# Designing a minibinder against a CopC domain-containing protein

The target is a CopC domain-containing protein from an Actinomycetes bacterium.

Target sequence: MKARGKIWFTLSVLIAFQLSINPASAHSRLVNSIPSSNQIVKSHIHSVTLNFNEKILVLENETPNKIQVIQISSGKSKSGKLTVAKSQVKLQFSNPLDKGKYQVKYRVVSEDGHPVQGSYFFSVK

Starting binder: QQQQQQQALLRQIRRLMIYLRLLREMRRRRQAGEAPDPDDDWNVEEQEQRAERRLRELEAALQ

Backbone model:
Amino acid sequence: MKARGKIWFTLSVLIAFQLSINPASAHSRLVNSIPSSNQIVKSHIHSVTLNFNEKILVLENETPNKIQVIQISSGKSKSGKLTVAKSQVKLQFSNPLDKGKYQVKYRVVSEDGHPVQGSYFFSVK
Amino acid sequence: QQQQQQQALLRQIRRLMIYLRLLREMRRRRQAGEAPDPDDDWNVEEQEQRAERRLRELEAALQ
């Protein structure tokens, strides 16, 4: 007959394993953006700013985070410098955006290793 | 000052290991025949190899 301690040990290991593999599914998400989704802006737009609910992973020589801003009429991506400050990711353009409709596509990685991705639109008048 | 430098290296190593875990998971899913993310057209194997080289460089800087 197997010892009572053996049964207790295996149950404890299973519970600890379950707890260690069930860190909350991060509800890592975009909280807001500037310009916001479906916003129509009338001013010169020099950047797109994305605010997340978690800190974003930063690496010295790697590029885990991407923001792509696509002008719908031309299909062209607008180039910019990406910066991260805690939970904020910003793409700064060299020139202000032309008038038109834009799609923002993003893929970022939270500090705990979860990818967060999505897309939205805004327009410049 | 040396203690601050060592702590900075350790933080960089930890972050790089988090990223490597993600890249390895992405490669494993591709090898298992799971549908790749359509927006994941990056060369994951090349990114993984580069990150591994960087990790070795940072680990050597600790010694």

All structures and outcomes here are computed predictions, and none has been measured in a lab.

Variant 1. The binder swaps Arg21→Val + Met26→Ala alter two helix 1 residues that graze the target's Asp112 and Arg107, respectively. In silico, the variant underperforms the reference (the best design so far, here the starting binder). Neither smaller side chain keeps a steady contact. Those light touches may matter, but neither swap can be blamed alone.

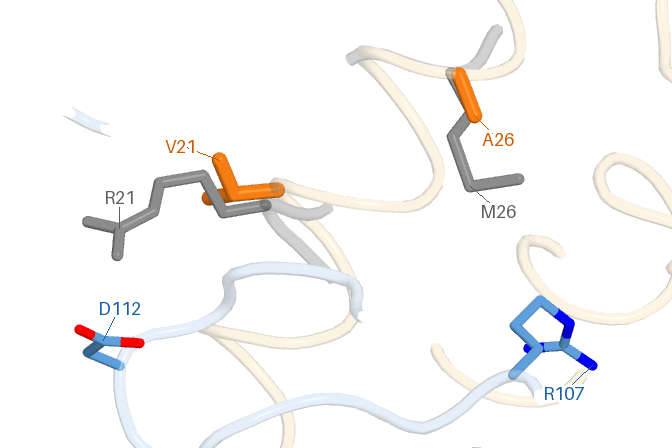
Arg21→Val + Met26→Ala, with old side chains in gray, new ones in orange, and target Arg107 and Asp112 in blue. Here and below, any dashes link polar atoms that lie close in one sampled model; the discussion ignores those that don't recur across predictions.

Variant 2. Tyr19→Phe + Asp37→Leu changes a helix 1 ring resting on target Leu59, Glu62 and Pro64, and a loop residue hydrogen-bonded to target Gln117. Predicted binding is about the same. Phe19 keeps the ring's partners and Leu37 leans on Gln117, while the binder's Trp42 leaves target Lys66. The tyrosine hydroxyl looks dispensable.

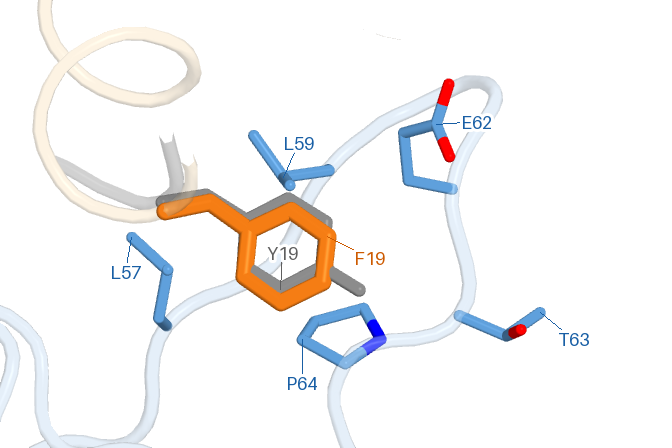
Tyr19→Phe beside target Leu59, Glu62 and Pro64.

Variant 3. Asp40→Asn neutralizes a loop residue that forms a salt bridge with target Arg107. The prediction hardly moves. Asn40 only brushes Arg107 and Gln117, and the binder's Tyr19 loses target Glu62, so neither lost contact seems essential.

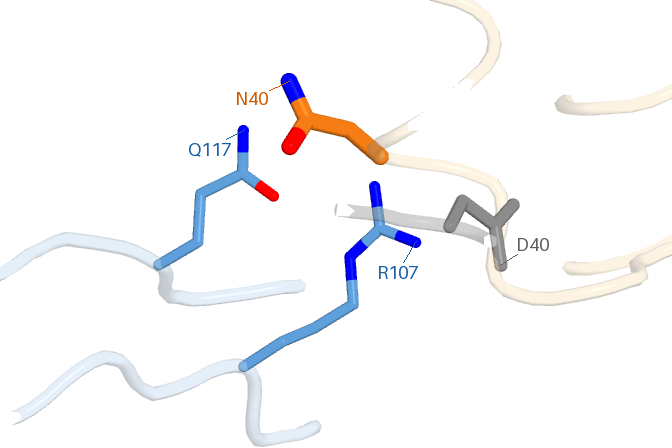
Asp40→Asn with target Arg107 and Gln117.

Variant 4. Arg21→His replaces the helix 1 arginine that grazes target Asp112. It ties with the reference in silico. His21 has no lasting contact, suggesting that the first variant suffered from losing Met26 or introducing valine, more than from losing this touch.

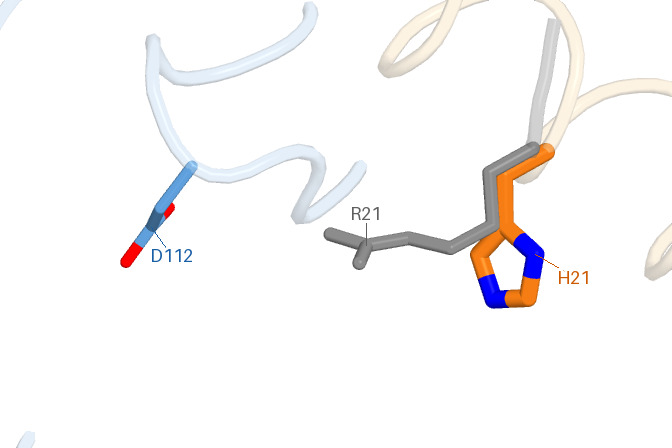
Arg21→His near target Asp112.

Variant 5. Asp40→Ser shortens the loop residue paired with target Arg107. There is no clear predicted change. Ser40 makes no steady contact, further evidence that this salt bridge adds little.

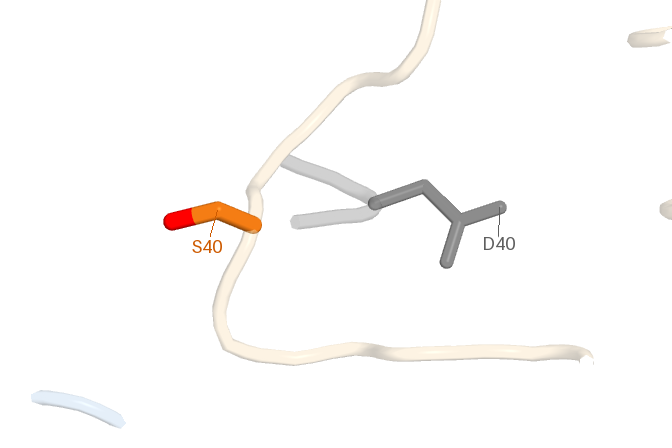
Asp40→Ser, with the old binder overlaid on the new pose and no target residue close enough to draw.

Variant 6. Asp37→Ser changes the loop's hydrogen-bond partner for target Gln117. Computed binding holds level. Ser37 only just reaches Gln117, so the aspartate's bond appears optional.

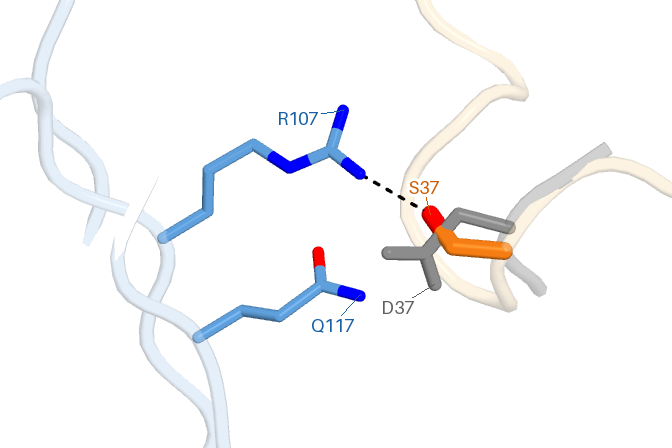
Asp37→Ser in overlaid poses, with target Arg107 and Gln117.

Variant 7. Arg54→Gln removes a helix 2 charge that pairs with target Glu60. The variant is predicted to bind about as well as the reference. Gln54 skims target Asn61 and Glu62. Salt bridges must compete with water, which may be why this one is not missed.

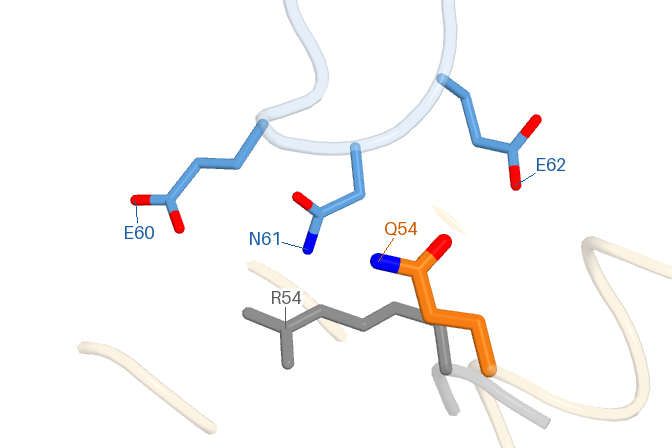
Arg54→Gln beside target Glu60, Asn61 and Glu62.

Variant 8. Arg15→Lys + Asp37→Ile alters a helix 1 residue lying against target Leu57 and the loop residue bonded to target Gln117. The result is a draw in silico. Lys15 touches both Leu57 and Leu59, while Ile37 has no stable partner. Lysine's long carbon chain can probably stand in for arginine's against these leucines.

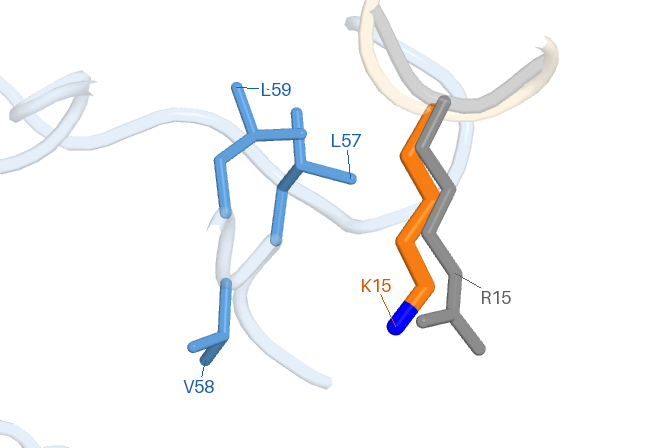
Arg15→Lys in overlaid poses, with target Leu57, Val58 and Leu59.

Variant 9. Tyr19→Ser replaces the helix 1 ring that sits on target Leu59, Glu62 and Pro64. The predicted loss is large. The binder can no longer be placed on the target with confidence. Since phenylalanine is tolerated here, the likely requirement is a broad nonpolar surface, which serine cannot offer.

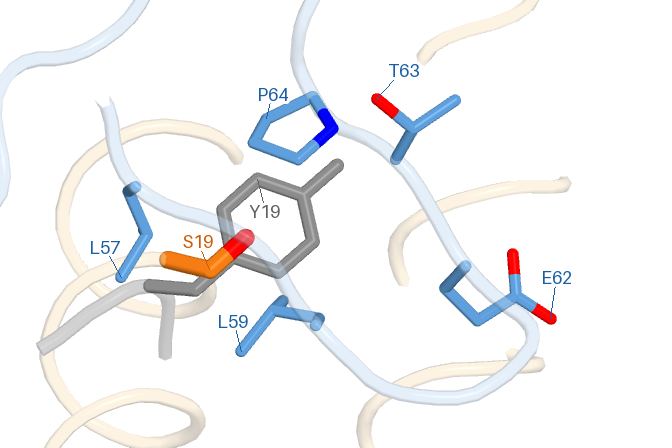
Tyr19→Ser with target Leu59, Glu62 and Pro64.

Variant 10. Asp37→Met puts a flexible, nonpolar side chain in place of the loop aspartate bonded to target Gln117. Predicted binding is essentially unchanged. Met37 settles on no target residue, and the position seems largely indifferent to its side chain.

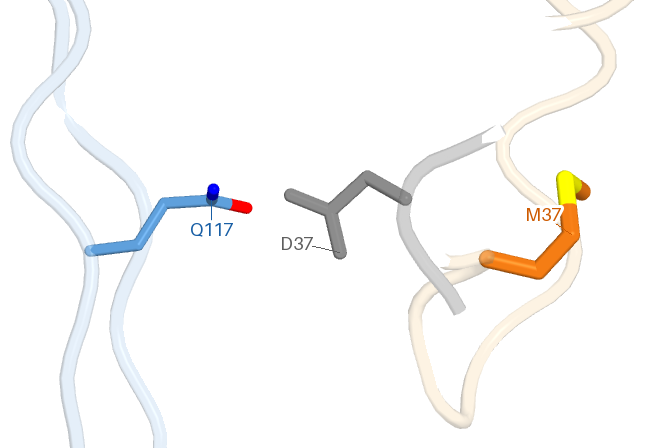
Asp37→Met near target Gln117.

Variant 11. Asp39→Asn takes the charge off a loop residue salt-bridged to target Lys105. The variant matches the reference in silico. Asn39 still lies against Lys105, and the binder's Asp40 adds packing with target Arg107, which may offset the lost charge pair.

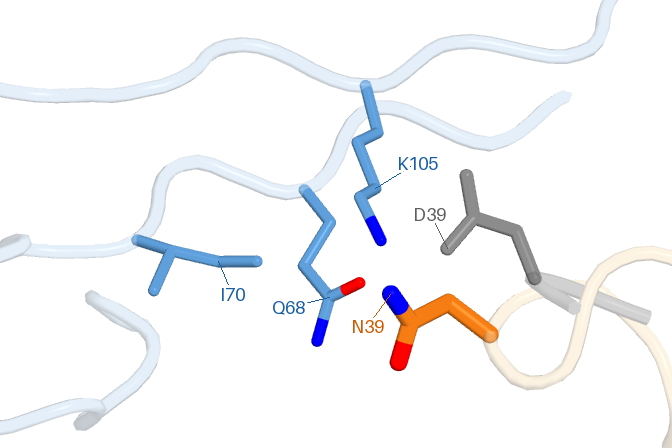
Asp39→Asn in overlaid poses, with target Gln68, Ile70 and Lys105.

Variant 12. Glu25→Arg + Pro38→Ile changes one residue in helix 1 and one in the loop, neither in steady contact with the target. The variant outperforms the starting binder in silico and becomes the reference. Ile38 nestles against target Arg107, Pro115 and Gln117, while Arg25 finds no partner. The binder's Asp37 gains a backbone hydrogen bond to Gln117, and its Trp42 leaves target Lys66. Isoleucine's new packing is a plausible cause, though the swaps are not tested separately.

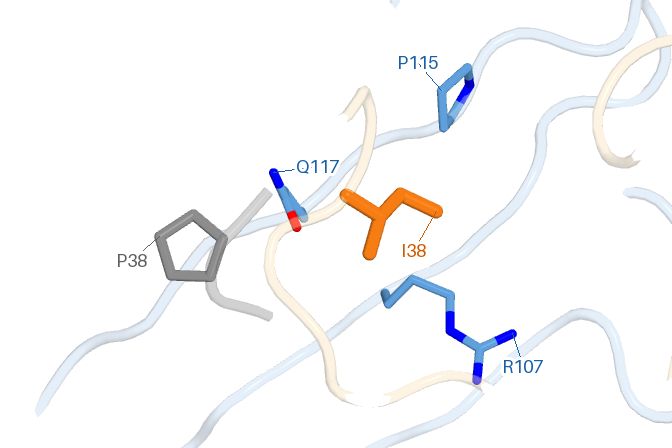
Pro38→Ile in overlaid poses, with target Arg107, Pro115 and Gln117.

Variant 13. Arg54→Val shortens a helix 2 residue that now only skims target Glu60, Asn61 and Glu62. The prediction stays level. Val54 rests on Asn61, while the binder's Leu16 loses target Leu59. Again, position 54 does not seem to need a charge.

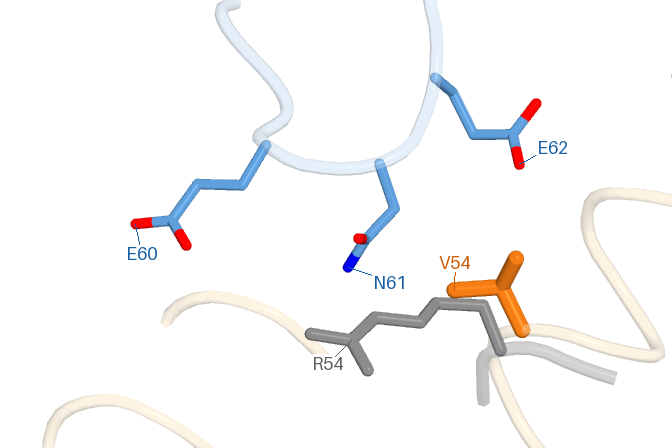
Arg54→Val beside target Glu60, Asn61 and Glu62.

Variant 14. Tyr19→Phe + Trp42→Arg changes the ring on target Leu59, Glu62 and Pro64, and a loop tryptophan lying on target Arg107. Neither a gain nor a loss is predicted. The pose shifts: Phe19 adds target Thr63 to the ring's contacts, and Arg42 hydrogen-bonds to that threonine. The binder's Arg15 picks up target Leu59 and a salt bridge to Glu111, and its Ile18 meets target Leu57. Meanwhile, its Leu22 leaves target Pro115 and its Asp37 loses the backbone bond. These changes may roughly cancel.

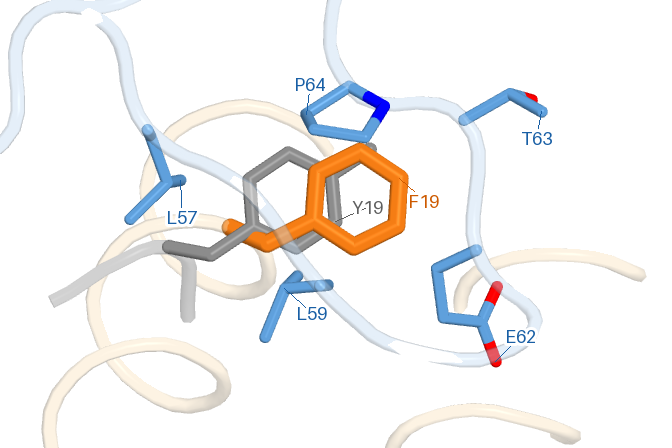
Tyr19→Phe with target Leu59, Glu62, Thr63 and Pro64.

Variant 15. Leu22→Arg puts a charge on a helix 1 position that covers target Val109 and Pro115. This variant is predicted to bind worse. Arg22 touches the same pair, so the likely cost is placing a charge on a nonpolar patch. Salt bridges form from the binder's Arg15 and Asp37 to target Glu111 and Arg107, respectively, but Asp37 gives up its backbone bond to Gln117.

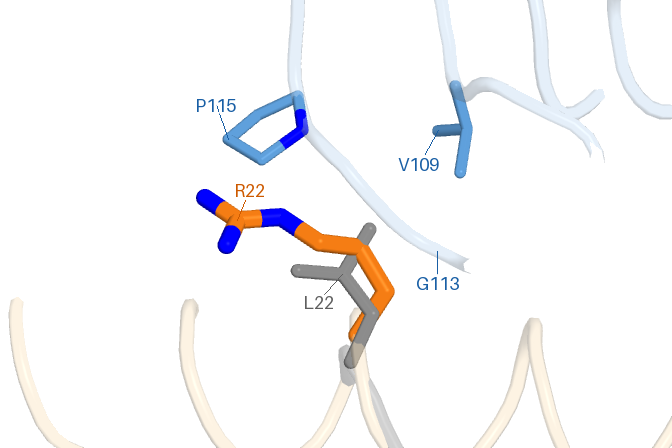
Leu22→Arg beside target Val109, Gly113 and Pro115.

Variant 16. Ile38→Thr changes the loop residue spanning target Arg107, Pro115 and Gln117. It underperforms the reference in silico. The pose shifts, and Thr38 retains only Arg107. Threonine is branched like isoleucine but smaller and more polar, so nonpolar bulk probably matters here.

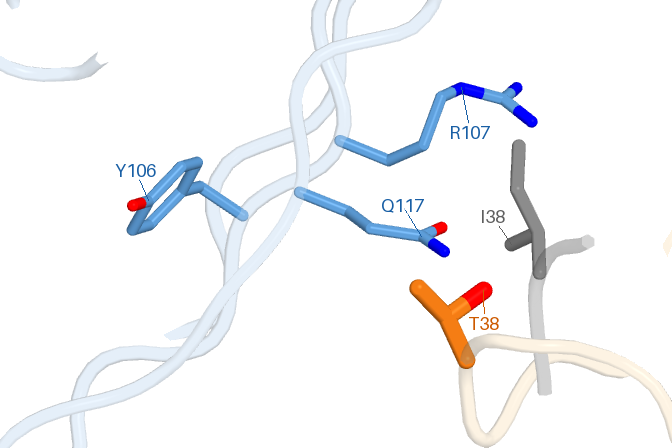
Ile38→Thr in overlaid poses, with target Tyr106, Arg107 and Gln117.

Variant 17. Gln12→Glu adds a negative charge to a helix 1 residue that lightly touches target Glu60. The result is a predicted gain, and this becomes the reference. Glu12 lies against target Leu59 and Glu60 and hydrogen-bonds to the Glu60 backbone. Carboxylates are good acceptors for backbone NH groups, so the bond and packing may outweigh repulsion between the two nearby glutamates.

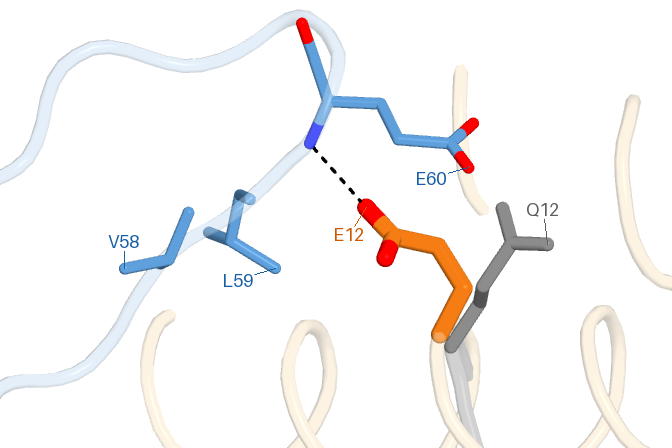
Gln12→Glu with target Val58, Leu59 and Glu60.

Variant 18. Ile18→Val trims a helix 1 residue resting on target Glu111. Predicted binding is about equal, and the reference stays. Val18 contacts target Asp112 instead, and the binder's Arg54 gains a hydrogen bond to target Asn61. Either branched side chain appears to fit.

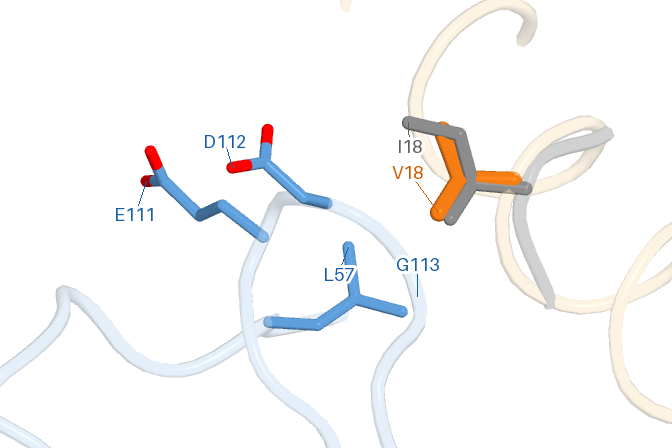
Ile18→Val near target Leu57, Glu111 and Asp112.

The best design overall is variant 17, carrying Gln12→Glu + Glu25→Arg + Pro38→Ile. It is predicted to bind far better than the starting binder, with a confidently modelled interface.

Final binder: QQQQQQQALLREIRRLMIYLRLLRRMRRRRQAGEAPDIDDDWNVEEQEQRAERRLRELEAALQ

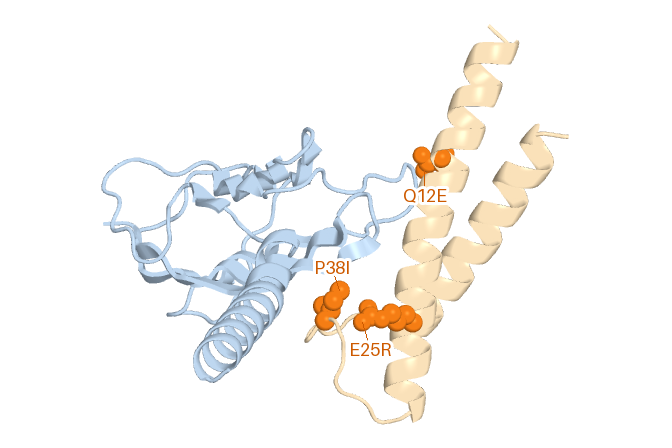
The final complex, with the target in pale blue, the binder in pale orange, and side chains that differ from the start as orange spheres.

So what does this target want? The predictions favor nonpolar cover on two patches. On the target loop from Leu57 to Pro64, they favor an aromatic ring at binder position 19, supported by Leu16 and a long side chain at 15, with glutamate at 12 reaching the target's backbone. On the target strands bearing Arg107, Val109, Pro115 and Gln117, they favor hydrophobic side chains such as the binder's Leu22 and Ile38, alongside backbone hydrogen bonds from its loop to Gln117.

The charges at binder positions 37, 39, 40 and 54 look individually optional, even where they form salt bridges. The predictions advise against a small polar residue at 19 or 38, arginine at 22, and shrinking Arg21 and Met26 together.